Changing a minibinder against a DUF4338 domain-containing protein

The target is a DUF4338 domain-containing protein from Clostridia.

Target sequence: MRRKEFEFDTRELKGNIGDYEPVRLVIAKPGEDLKRWRAYINQYHILKDKQVFGSRLQYFVKSGDAELGCMQFSAAAWALEERDKWIGWTKEDKKVRLHLIINNSRFLIFPWVHIKNLASKALSLATKQIQEDFLREYCYAPVLLETFVDTEKYQGISYKASNWIYLGKTKGSGRTGKEGTLSKKAIFVYPLQADFKECLKGEKPYKVVAPQ

Starting binder sequence: MEELAKEVAELRSDFQRLVGKERGESDEDIKKLISGEPEGMDAEAAVIWHLIHLRLEINHYKRHQ

All structures and binding effects here are computed estimates, and none has been tested by experiment.

1. How does D42Q/H60Y change the starting binder's affinity? It probably leaves it about the same, by prediction. Binder loop residue 42 loses its charge and its salt bridge to target K91. In helix 3, Y60 keeps the histidine's contacts with target E137 and Y138 and also reaches P30. Loss and gain may offset each other, or both may be small. The starting design remains the current lead.

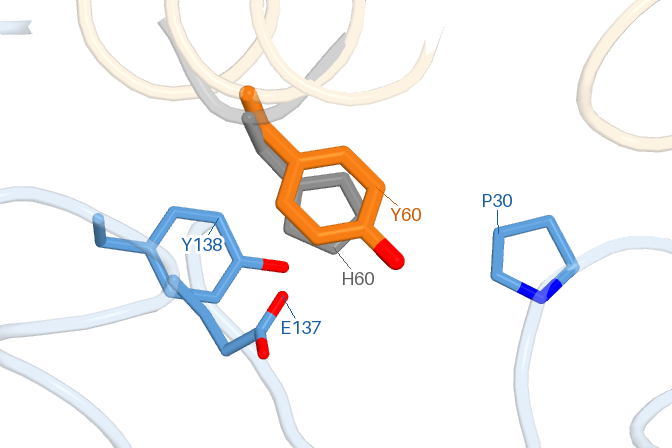
H60Y beside target P30, E137 and Y138, with the old side chain gray, the new one orange and target residues blue. In every panel, a dashed line is a polar contact in that particular model; some don't hold up in repeat predictions, and the text doesn't count them.

2. Does N59S impair binding? No, predicted binding is left intact. N59, in binder helix 3, rests against target P211, while the shorter serine only grazes C139 and P211. That contact seems to contribute little, and the current lead stays.

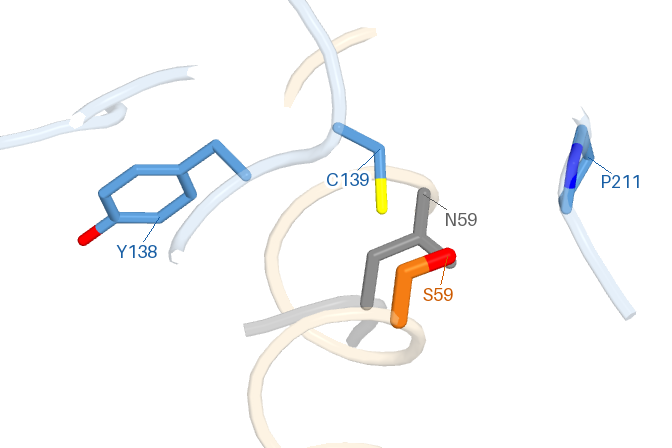
N59S with target Y138, C139 and P211.

3. What is the predicted binding consequence of R63A? None. Alanine gives up the arginine's hydrogen bond to the backbone of target R136 and its packing against C139. Near the end of helix 3, holding a flexible arginine still may cost about as much as those contacts return. The change is not kept.

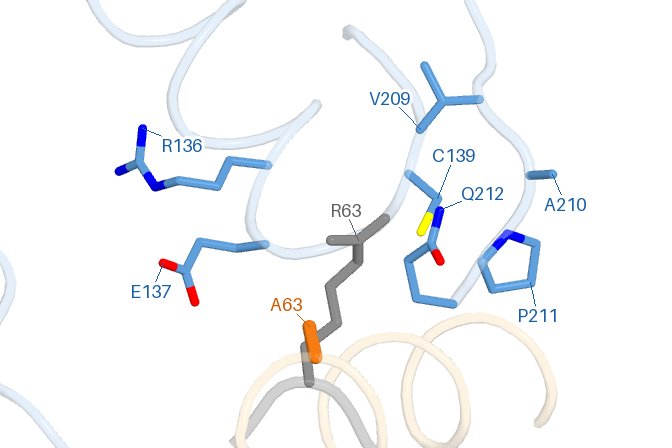
R63A near target R136, E137, C139 and V209 through Q212.

4. How would L54S change the interaction with the target? It is expected to make little difference. L54 in helix 3 lies against target F53, which the small, polar serine hardly reaches. Other binder residues also surround that ring, perhaps making this leucine dispensable. The current lead keeps L54.

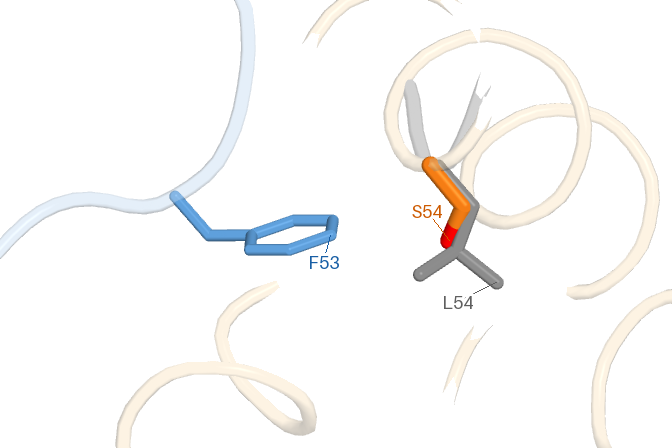
L54S beside target F53.

5. Is E39F/H50V favourable or unfavourable for binding? Neither; it looks neutral in the model. Binder loop position 39 only skims target W78 with either side chain. V50 in helix 3 sits more snugly against target F53 than histidine does, but binder L33 and I48 lose contact with target Q51 and V96, respectively. Packing seems merely redistributed, and neither change is kept.

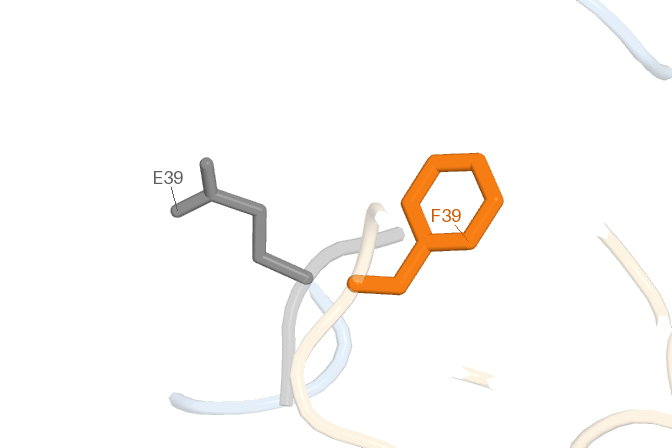
E39F, with no target residue close enough to be drawn.

6. Should S35D be prioritized when choosing binders to make? Yes; predicted binding rises. Neither serine nor aspartate at this loop position holds a steady target contact, so the effect may be indirect. Binder E25 gains a hydrogen bond to target Q51, binder E57 gains one to the backbone of target G54, and binder L33 meets target V52, while binder N59 leaves target P211. The S35D variant becomes the current lead.

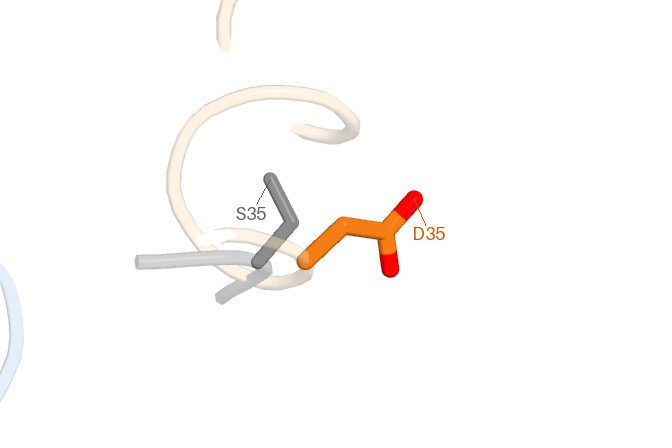
S35D, with no target residue near enough to show.

7. How does H53Q/H60R change affinity? It is predicted to raise it. In helix 3, Q53 gives up packing against target F53 but keeps the contact with G54 and the hydrogen bond to the S55 backbone. Binder R60 turns the histidine's hydrogen bond with target E137 into a salt bridge and adds hydrogen bonds to target Y138 and the R56 backbone. A long, positive hydrogen-bond donor plausibly suits this site, though neither change is tested alone. The binder also shifts, bringing its D35 against target F53 and G54. Both changes enter the current lead.

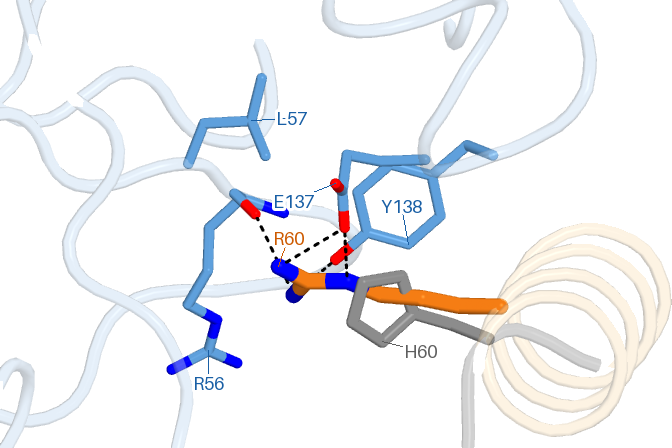
H60R among target R56, L57, E137 and Y138.

8. Does E37L/D42F impair binding? Yes, predicted binding is severely impaired. Binder loop position 37 stays at the fringe, but F42 cannot form the aspartate's salt bridges to target K91 and K95, and binder D35 leaves target F53 and G54. Lost charge may not be the whole reason, since glutamine at 42 is tolerated in step 1. The ring's bulk, the newer pose or E37L could also matter. The pair is dropped.

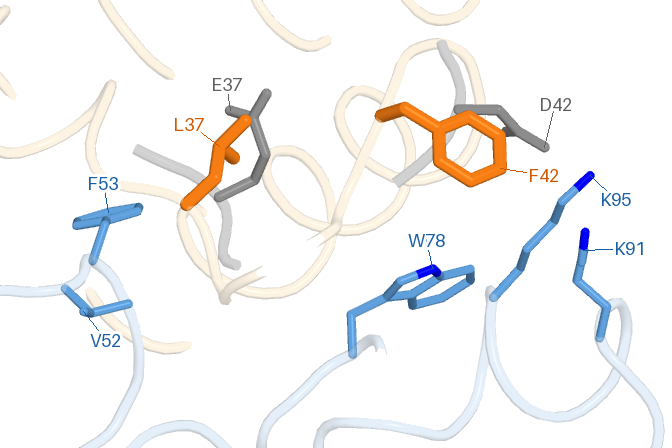
E37L/D42F with target V52, F53, W78, K91 and K95.

9. What verdict describes the predicted effect of G36M/P38V on binding? None. The binder's loop glycine and proline only brush the target, and their replacements find no lasting contact. The binder repositions: its Q16 and I30 meet target F53, while its D35 loses target F53, G54 and R56. These exchanges may balance, and the current lead stands.

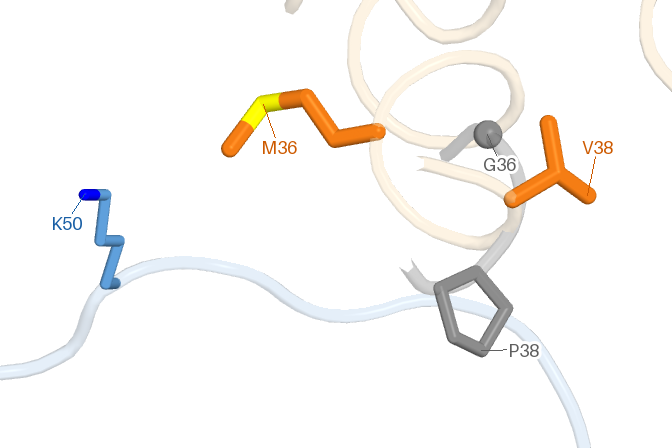
G36M/P38V near target K50, with the old binder laid onto the new pose.

10. How would G36Y change the interaction? It would weaken it, according to the model. Tyrosine lies against target V52 and F53, giving more contact than glycine, yet neighbouring binder D35 loses its hold on target F53 and G54. Binder R23 also moves close to target R56, a like charge. The ring may rearrange the loop at a net cost, although step 9 shows that glycine itself is not required. G36Y is set aside.

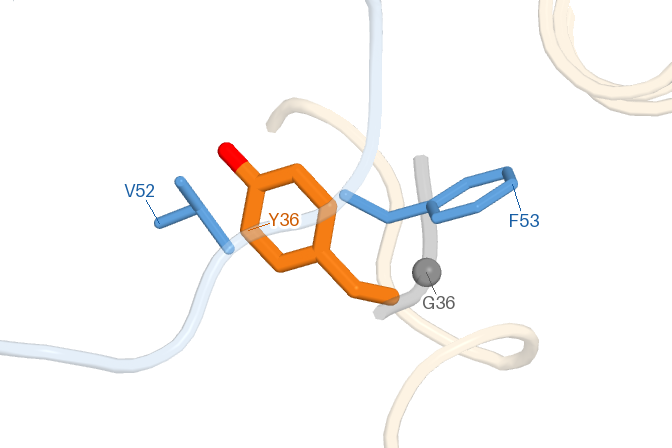
G36Y beside target V52 and F53.

11. Is L56S favourable or unfavourable for binding? Unfavourable, by prediction. L56 in helix 3 nestles against target S55, Y138 and Y140, all of which serine scarcely reaches. Tyrosine rings offer broad nonpolar faces, which a leucine probably covers better than a short hydroxyl side chain. The current lead keeps L56.

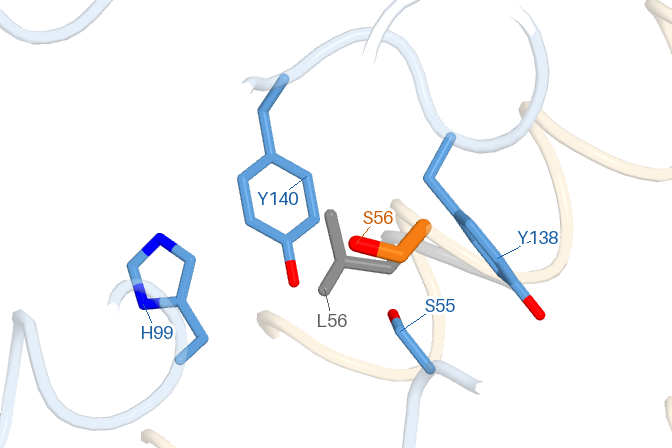
L56S with target S55, H99, Y138 and Y140.

12. Does I48K/L56V deserve priority? No; predicted binding falls. In helix 3, K48 loses the isoleucine's contact with target V96 and puts a positive side chain beside target K95. Binder V56 still meets target Y138 and Y140 but no longer S55. Poorer packing at either site, or charge repulsion, could be responsible. Neither change is kept.

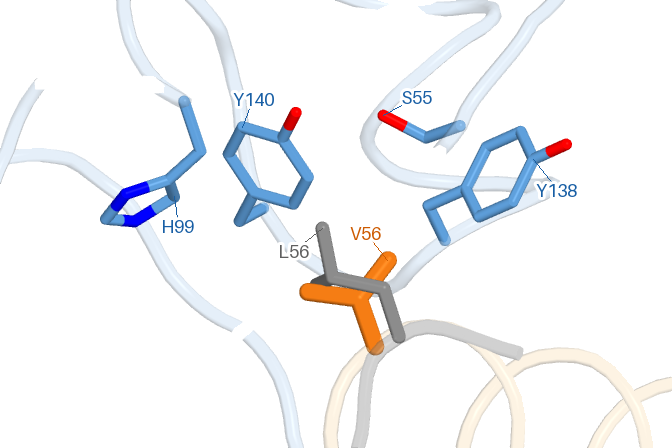
L56V with target S55, H99, Y138 and Y140.

13. How does P38F/N59I change affinity? It is predicted to lower it greatly. In the current lead, loop residue P38 lightly touches target F53, A76 and W78, and N59 in helix 3 rests against target C139 and P211. The variant cannot be placed reliably on the target, so contacts cannot explain the result. The pair is dropped.

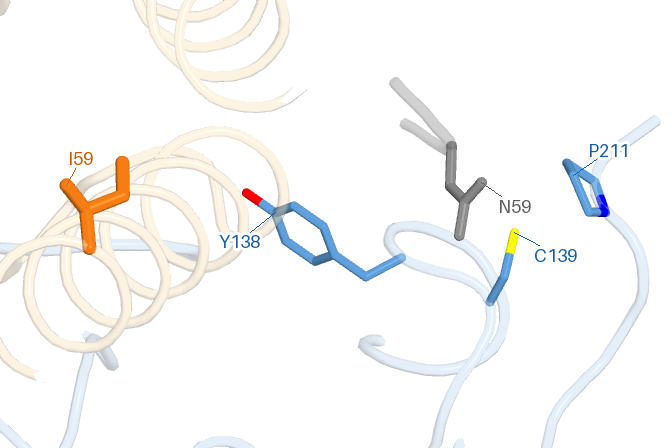
N59I near target Y138, C139 and P211, with the variant laid onto the earlier design's pose.

14. Does G20F/K32E impair binding? No, it improves predicted binding. Position 20 in helix 1 has no steady target contact before or after. In helix 2, a lysine that only grazes target N42, D49 and R56 becomes a glutamate that forms a salt bridge with target R3. Binder D29 also pairs with R3, binder E25 pairs with target R38, and the backbone of binder G24 hydrogen-bonds to target K35. Better charge matching is a plausible reason, though G20F may contribute. Both changes join the current lead.

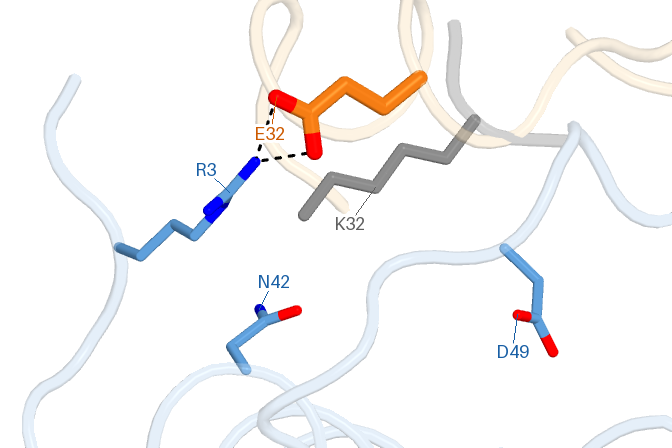
K32E with target R3, N42 and D49.

15. What is the predicted consequence of G24L/E44D? Decline, and a large one. D44 in helix 3 keeps the glutamate's salt bridge to target K95. In the binder loop, L24 loses the backbone hydrogen bond to target K35, and the salt bridges from binder E25 and D29 also vanish. Glycine may permit a turn that leucine resists, although this pair does not isolate it. The current lead is unchanged.

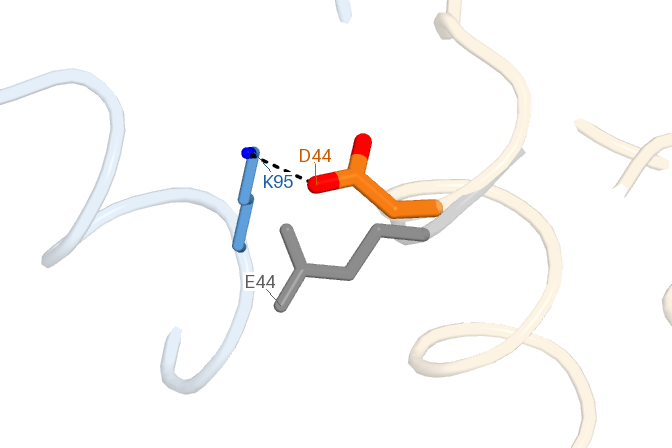
E44D beside target K95.

16. How would I52Y/Q53V change the interaction? It is expected to weaken it. In helix 3, Y52 gains a hydrogen bond to target H99 but loses the isoleucine's contact with target V96. Binder V53 has no polar side chain to replace the glutamine's hydrogen bonds to target S55, and it also leaves G54. The losses seem to outweigh the gain, and neither change is kept.

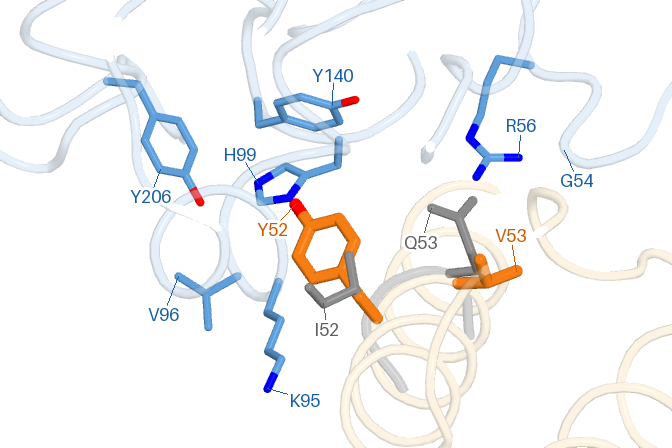
I52Y/Q53V among target G54, R56, K95, V96, H99, Y140 and Y206.

17. Is E39D favourable or unfavourable? Neither; predicted binding is about the same. The shorter acid keeps its charge and, like glutamate, only skirts target W78 and A79. Together with step 5, this suggests a permissive position in the binder loop. The current lead retains E39.

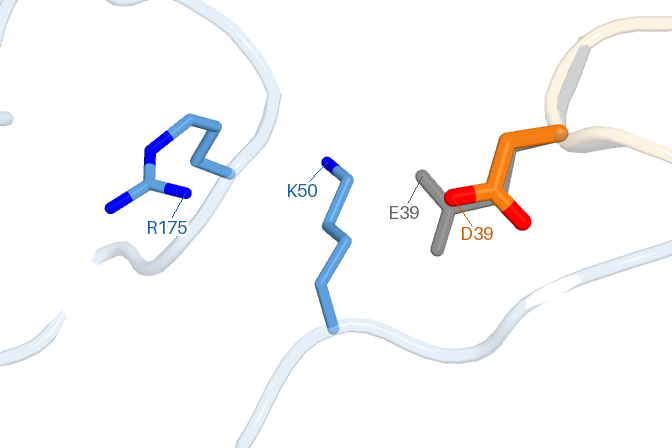
E39D with target K50 and R175.

18. Should M41W/W49T be prioritized? No; predicted binding falls sharply. Binder loop residue W41 keeps the methionine's contact with target W78 and adds L98. In helix 3, T49 meets target F53 but gives up the tryptophan's packing against G54, A75 and L98. Binder G24, D42 and Q53 also lose polar links to target K35, K95 and S55, respectively. Removing a large central ring may unsettle the interface, though crowding by W41 is also possible. The pair is dropped.

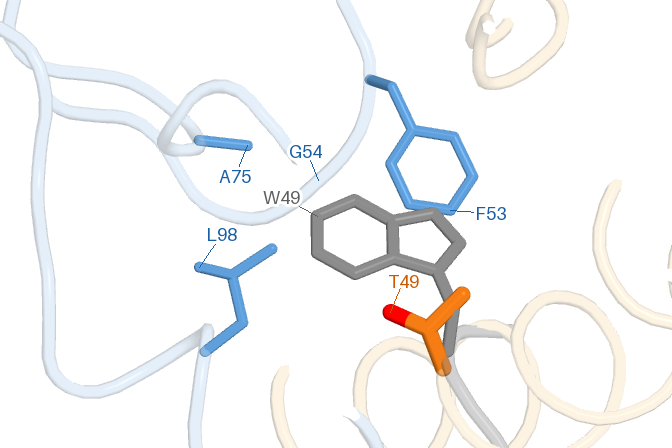
W49T with target F53, G54, A75 and L98.

The best design overall comes from step 14. It carries G20F/K32E/S35D/H53Q/H60R and is predicted to bind far better than the start, with a confidently modelled interface.

Final binder sequence: MEELAKEVAELRSDFQRLVFKERGESDEDIKELIDGEPEGMDAEAAVIWHLIQLRLEINRYKRHQ

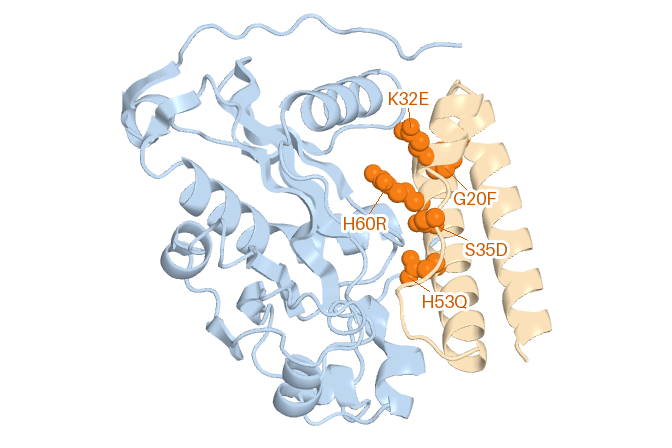
The whole final complex, with the target pale blue, the binder pale orange and side chains that differ from the start as orange spheres.

The predictions favour a binder whose helix 3 presents a substantial nonpolar face: I48 and I52 against target V96 and its surroundings, W49 against target G54, A75 and L98, and L56 against target Y138 and Y140. Beside that face they favour polar side chains, with Q53 hydrogen-bonding to target S55 and R60 pairing with target E137.

Around this core, they favour acids facing the target's basic residues: binder D29 and E32 at target R3, E25 at target R38, D35 at target R56, and D42 and E44 around target K91 and K95. Much of this evidence comes from paired changes, so individual contributions remain inferred. Binder position 39 looks tolerant, and positions 54, 59 and 63 accept smaller side chains, at least in the starting design.

The predictions argue against serine at binder position 56 and tyrosine at 36. Less directly, they discourage shrinking W49, placing a positive charge at 48, removing the polar group at 53, and adding bulky side chains at loop positions 24, 38 or 42. A new local contact is a poor bargain in these models when it comes with the loss of established hydrogen bonds and salt bridges across the interface.